Client: Which surface of the target does my nanobody cover?

Consultant: The target is large ribosomal subunit protein bL9 from the Patescibacteria group. The nanobody covers a charged loop, the partly hydrophobic strands beside it, and a second patch near the C-terminal end. All structures and binding effects here are computed predictions, not laboratory measurements.

Client: Here is the target: MGRKTLGYTYMKVVLLKDVRDMGRAGSVLDVSDGHGLNMLIPRGLAVLATPAAIKRAEGVKQQSDEKRSVEAKLIEERLSALAETRVSILKKANEQGHLYDAVDAKEIAEEAKLPLEAIKLEKPIKELGSFDIPVAYGENFGSITISIEAE

And the starting nanobody: QVQLVESGGGSVQAGGSLRLSCAASGNISSFNSVGWFRQAPGKEREGVAALSIRYDVIYYADSVKGRFTVSLDNAKNTVYLQMNSLKPEDTALYYCAATTRSGYGDLIEVSRYDYWGQGTQVTVSA

Computed backbone of the complex, before any changes:
Amino acid sequence: MGRKTLGYTYMKVVLLKDVRDMGRAGSVLDVSDGHGLNMLIPRGLAVLATPAAIKRAEGVKQQSDEKRSVEAKLIEERLSALAETRVSILKKANEQGHLYDAVDAKEIAEEAKLPLEAIKLEKPIKELGSFDIPVAYGENFGSITISIEAE
Amino acid sequence: QVQLVESGGGSVQAGGSLRLSCAASGNISSFNSVGWFRQAPGKEREGVAALSIRYDVIYYADSVKGRFTVSLDNAKNTVYLQMNSLKPEDTALYYCAATTRSGYGDLIEVSRYDYWGQGTQVTVSA
Repeated sequence: MGRKTLGYTYMKVVLLKDVRDMGRAGSVLDVSDGHGLNMLIPRGLAVLATPAAIKRAEGVKQQSDEKRSVEAKLIEERLSALAETRVSILKKANEQGHLYDAVDAKEIAEEAKLPLEAIKLEKPIKELGSFDIPVAYGENFGSITISIEAE
Repeated sequence: QVQLVESGGGSVQAGGSLRLSCAASGNISSFNSVGWFRQAPGKEREGVAALSIRYDVIYYADSVKGRFTVSLDNAKNTVYLQMNSLKPEDTALYYCAATTRSGYGDLIEVSRYDYWGQGTQVTVSA
């Protein structure tokens, strides 16, 4: 649909690949004409959303949605299991409880056995204590509690 | 501290239109994405439409394609949701949300969003 936002006209494209901060392969997006014609299409990241391209994309998107739904169910089951136990991470800290090496989302994901992308940690944790960490994947969300304890 | 305030909700008959507004207290251009979400009673919150500010890209949920339109007014620091051809199943509490984080999922995935408004009610009667 051609409409103006921020002074640009828009075109519809279908993504051929997952693109960071845009969407998954098979998604139909409204993009500015400049972005579509000068970047996405020439780089093989998208095609013009013709009726034929949209129809083909429906199968790709459905398959991707099914895979993501299965992954979301597995994460939901893992979160239920984690609700019965605490995840503990041992770290070196100074006398004030400040960590020498901060705990980031990667370390939390490894210890909780969750995908990195599911851990919604905005800033690394730099202190000992008990923390509720938001977890979200697709349309599922929850939290886990981790304890960061002194070695 | 960023605040998002929705307005424009109300009651309409099926087939009607409403325009929602989301005013941001901070600079809306500092976000990666801003979007509209909704939660009907007894249901999970779901994405409706979202705008990648960084790339100027818009994604719509299948249930609203062709009926809803997202737009951004940078000068007013406001995101709009124009809702046309409303149906009873569109009845929900509508939220504006924003994120500074990058990701590979769809722009309308709830899990991408960290900043949320209080919501504005939309009720569509048969």

Consultant: Numbering runs sequentially along each chain, without an antibody scheme. Swaps are always in the binder, and each design is compared with the template, the best one so far.

Client: Is binding impaired by S52->N/Y104->G?

Consultant: Not at all; predicted binding is enhanced, and this becomes the template. In CDR2, N52 keeps serine's hydrogen bond to the backbone of target D21 and also rests against that residue. In CDR3, glycine gives up tyrosine's packing on target D18, V19 and R20, and only grazes E117. Either swap could be responsible.

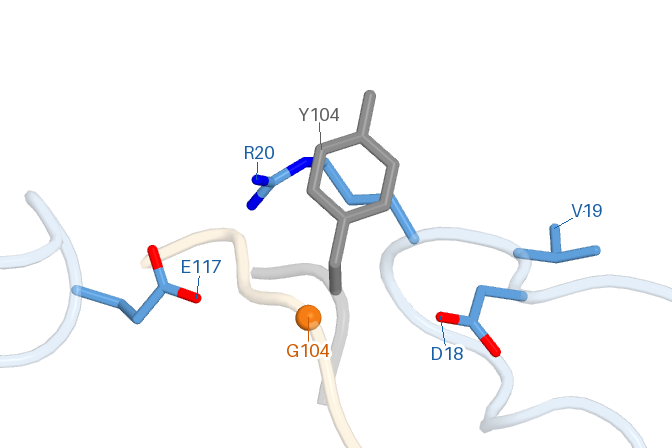
Y104->G near target D18, V19, R20 and E117, with the old side chain gray, the new residue orange and the target blue. The close-ups each come from a single predicted structure, whose polar contacts are dashed; the discussion ignores those that don't recur across predictions.

Client: Does E109->V leave affinity intact?

Consultant: No, predicted affinity drops sharply. E109 in CDR3 forms a salt bridge with target R68, which valine cannot make. That loss may be why no reliable complex emerges.

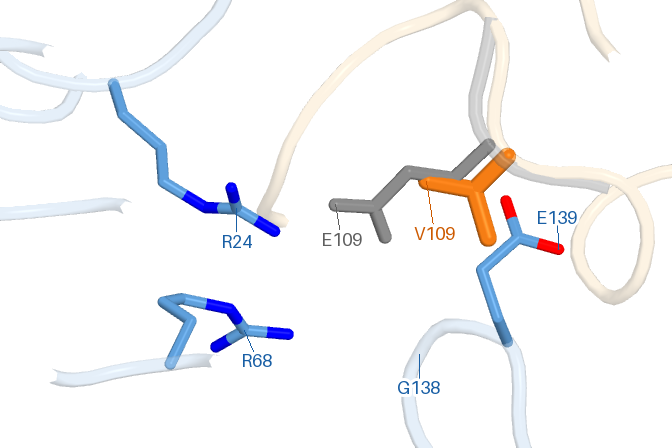
E109->V with target R24, R68, G138 and E139.

Client: Does V57->G/Y59->N/E109->D enhance binding?

Consultant: No, it greatly reduces modelled binding and leaves the pose uncertain. In the template's CDR2, V57 lies against target M22, L29 and V31, and Y59 against S27 and L29. Smaller residues probably sacrifice that packing, and aspartate may fall short of target R68, but the effects can't be separated.

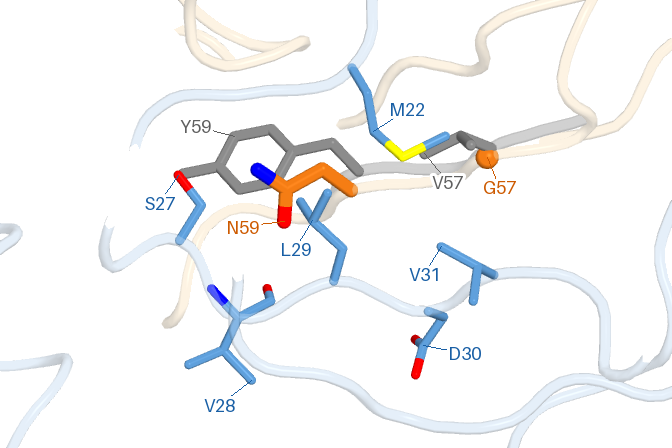
V57->G/Y59->N with target M22, S27, L29 and V31.

Client: Is Y55->I/V57->M/Y59->I worse at binding than the template?

Consultant: Yes, it is predicted to be far worse, with no dependable placement. Binder Y55 normally sits against target D21, M22 and H35. All three replacements are hydrophobic, which suggests that CDR2 also needs a suitable shape.

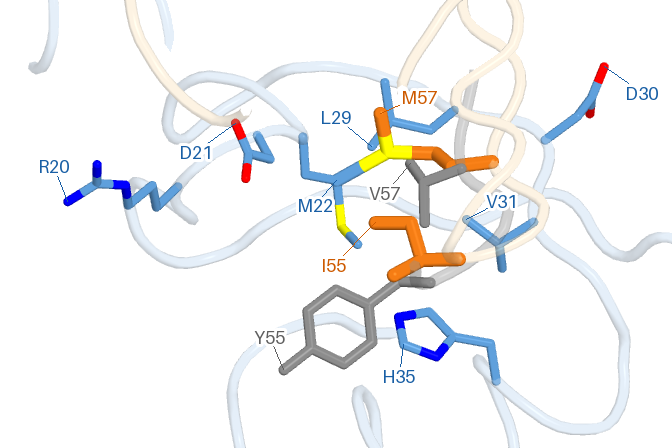
Y55->I/V57->M with target D21, M22, L29, V31 and H35.

Client: Does R101->I strengthen the hold on the target?

Consultant: No, computed binding stays roughly where it was, so the template stands. This CDR3 arginine leans on target K120. Isoleucine removes a positive charge beside that lysine and also reaches target E122. Elsewhere, binder D106 gains a salt bridge to target K61, and binder R112 a backbone hydrogen bond to K120, all without clear benefit.

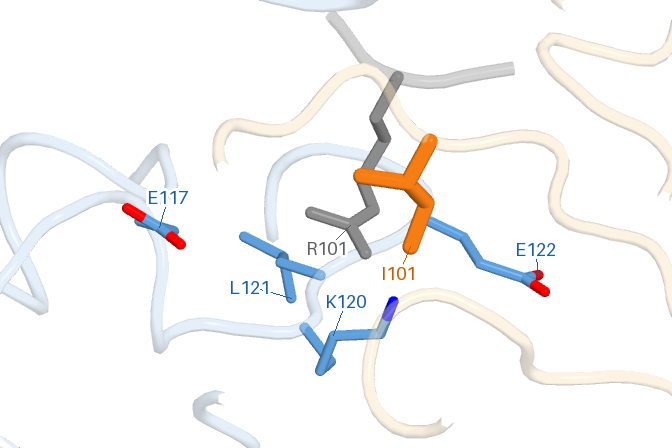
R101->I with target K120, L121 and E122.

Client: Is binding impaired by Y59->W?

Consultant: No, it's predicted to be preserved, though the template keeps tyrosine. Tryptophan still covers target L29 but loses S27, so an aromatic ring against the leucine may be enough.

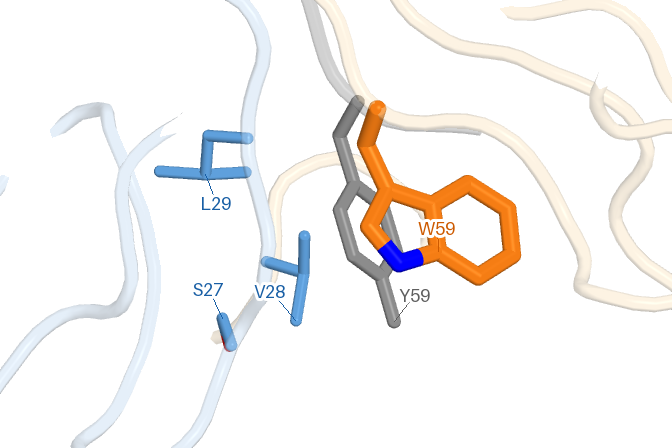
Y59->W with target S27, V28 and L29.

Client: Does N32->S/S102->I leave affinity intact?

Consultant: No, expected affinity falls steeply, and the binder finds no convincing position. N32 in CDR1 and S102 in CDR3 both hydrogen-bond to target D21. Shortening one and removing the other's hydroxyl plausibly leaves that carboxylate short of partners.

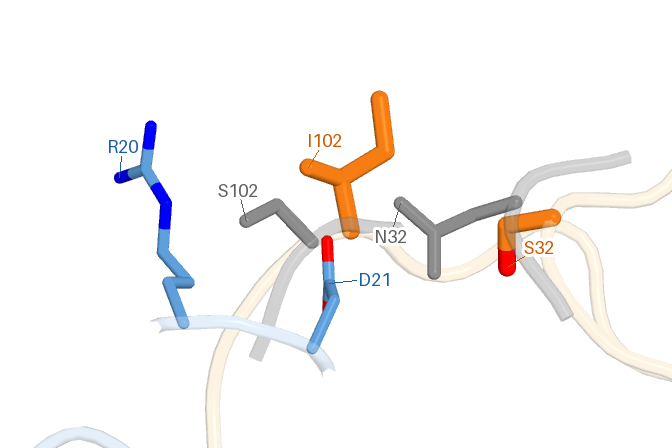
N32->S/S102->I with target R20 and D21.

Client: Does G105->Q/L107->R enhance binding?

Consultant: No, predicted binding is much reduced. In the template's CDR3, G105 just brushes target R68, while L107 nestles against D21 and M22. Arginine may suit that methionine poorly, or glutamine may crowd the loop; there is no trustworthy pose to tell us which.

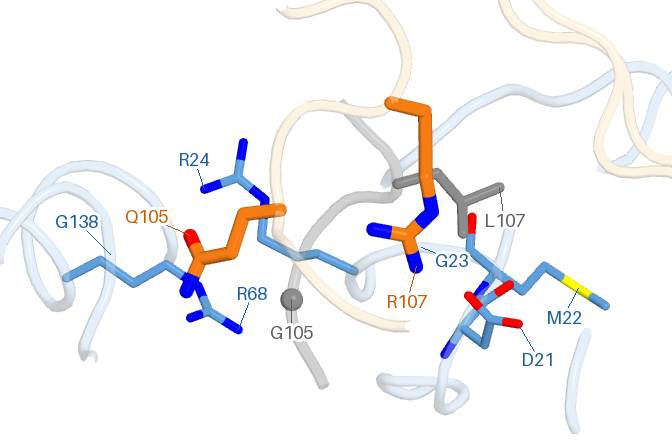
G105->Q/L107->R with target D21, M22, R24 and R68.

Client: Is the S111->I design worse at binding than the template?

Consultant: Yes, far worse in the prediction, with no settled complex. S111 in CDR3 fits against target A136, Y137, G138 and F141, hydrogen-bonding to the G138 backbone and, through its own backbone, to K120. A bulky, branched side chain probably lacks room there.

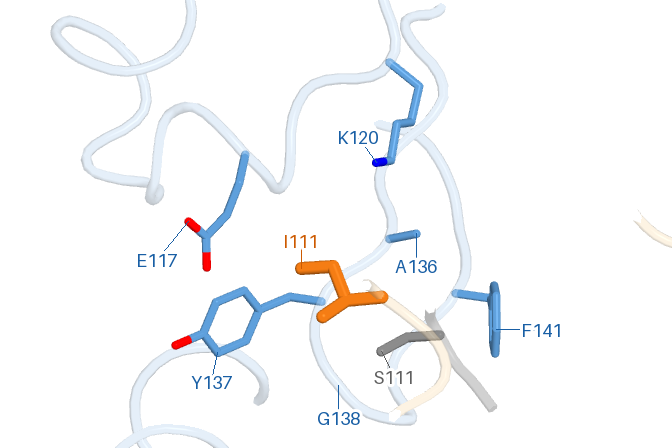
S111->I with target K120, A136, Y137, G138 and F141.

Client: Does D56->V/R112->Y strengthen the hold?

Consultant: No, modelled binding gets weaker. In CDR2, valine loses aspartate's hydrogen bond to target Y10 but adds a backbone bond with S32. In CDR3, tyrosine replaces arginine's salt bridge to target D21 with a hydrogen bond and packing. Binder N32 and S102 also lose their bonds to D21, and new backbone bonds from binder G104 and G105 apparently don't compensate.

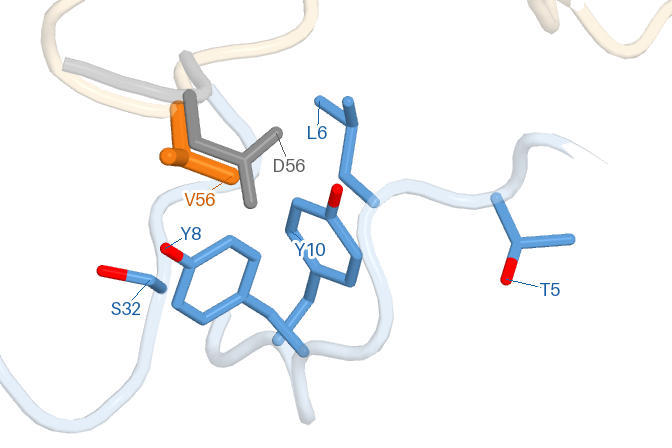
D56->V with target Y8, Y10 and S32.

Client: Is binding impaired by Y55->F/G103->R/G105->V?

Consultant: Yes, it's predicted to be impaired. Phenylalanine keeps tyrosine's contacts, and valine adds packing and backbone bonds along the target loop between D18 and R24. However, R103, while keeping glycine's backbone bond to target D21, brings a positive charge near target K120, and binder N32 lets go of D21. Repulsion or a shifted CDR3 could outweigh the gains.

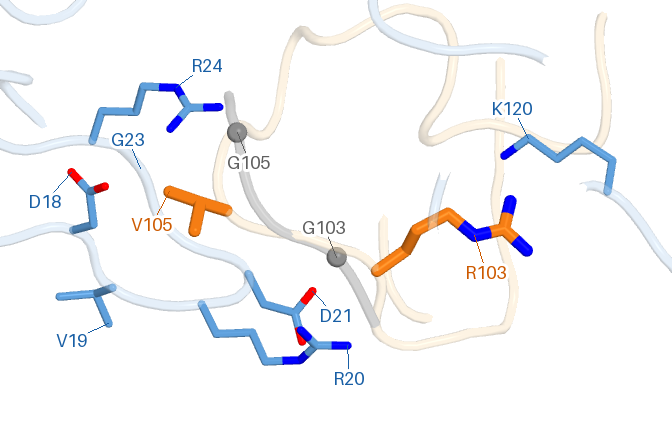
G103->R/G105->V with target D18, D21, R24 and K120.

Client: Does R101->L leave affinity intact?

Consultant: Predicted affinity actually increases, and this becomes the template. Where arginine touches only target K120, leucine spreads across K120, L121, E122 and P134. Binder Y59 also gains a hydrogen bond to target K61. Binder D106 and R112 pick up the same bonds as with isoleucine, which also removes the charge, so leucine's shape is the likelier explanation.

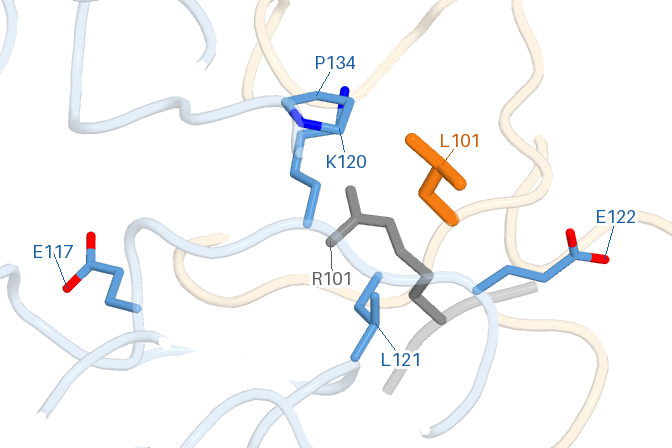
R101->L with target K120, L121, E122 and P134.

Client: Does L51->E/G103->S/S111->G enhance binding?

Consultant: Yes, it enhances computed binding, and all three swaps join the template. S103 keeps glycine's backbone bonds to target D21 and adds uncharged packing against K120. G111 retains the backbone bond to target K120 but loses serine's bond to G138. Position 51 in CDR2 has no lasting target contact before or after, and binder Y59 loses target S27 and K61. These contacts don't clearly explain the gain.

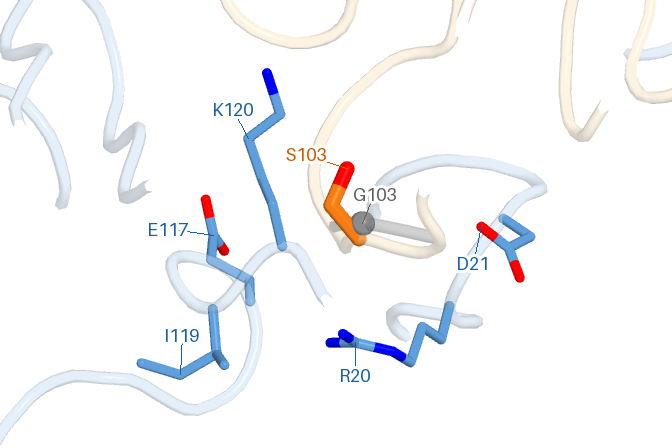
G103->S with target R20, D21 and K120.

Client: Is the V57->I design worse at binding than the template?

Consultant: No, it is predicted to be equivalent, and valine stays. Both residues meet target M22, L29 and V31, so the extra carbon seems to fit without adding much.

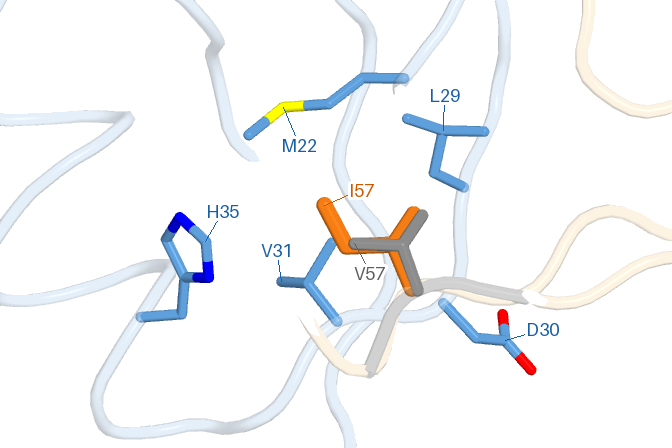
V57->I with target M22, L29 and V31.

Client: Does G104->H/Y113->T strengthen the hold?

Consultant: No, expected binding gets much weaker, and the pose becomes unreliable. In this template's CDR3, G104 makes a backbone-to-backbone hydrogen bond with target E117, while Y113 hardly reaches K120. Histidine may disturb that close approach, or the tyrosine may be supporting the loop's shape.

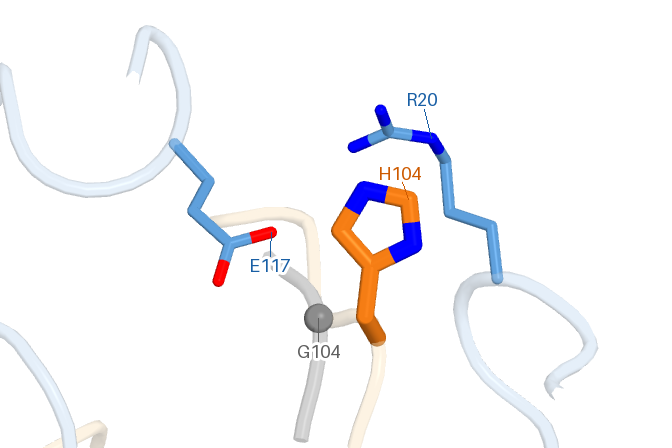
G104->H with target R20 and E117.

Client: Which design comes out best overall?

Consultant: The one carrying L51->E/S52->N/R101->L/G103->S/Y104->G/S111->G. It is predicted to bind far better than the start, with a confidently modelled interface.

Its sequence is: QVQLVESGGGSVQAGGSLRLSCAASGNISSFNSVGWFRQAPGKEREGVAAENIRYDVIYYADSVKGRFTVSLDNAKNTVYLQMNSLKPEDTALYYCAATTLSSGGDLIEVGRYDYWGQGTQVTVSA

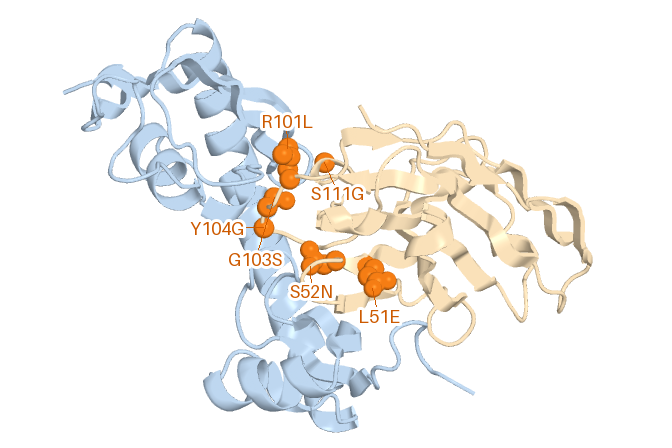
The final complex, with the target pale blue, the binder pale orange and side chains that differ from the start as orange spheres.

Client: So what does this target want from a binder?

Consultant: The predictions favor surrounding target D21 with polar partners: hydrogen bonds from binder N32, N52, S102 and the backbone of 103, plus a salt bridge from R112. They also favor acidic residues facing the target's basic ones, with binder E109 paired to R68 and binder D106 to R24 and K61.

Hydrophobic contacts appear to depend on shape. Binder Y55, V57, Y59 and L107 cover the area around target M22 and L29, with isoleucine tolerated at 57 and tryptophan at 59. At binder 101, leucine is favored over isoleucine or arginine, and it is the only gain traced to a single swap.

Small residues are favored at binder 103, 104 and 111. The predictions argue against branched bulk at 111 and against trading the acid at 109 for a hydrophobic residue. Less certainly, because those swaps come in groups, they also argue against positive charge at 103 or 107, thinning the CDR2 packing, and stripping target D21 of its partners.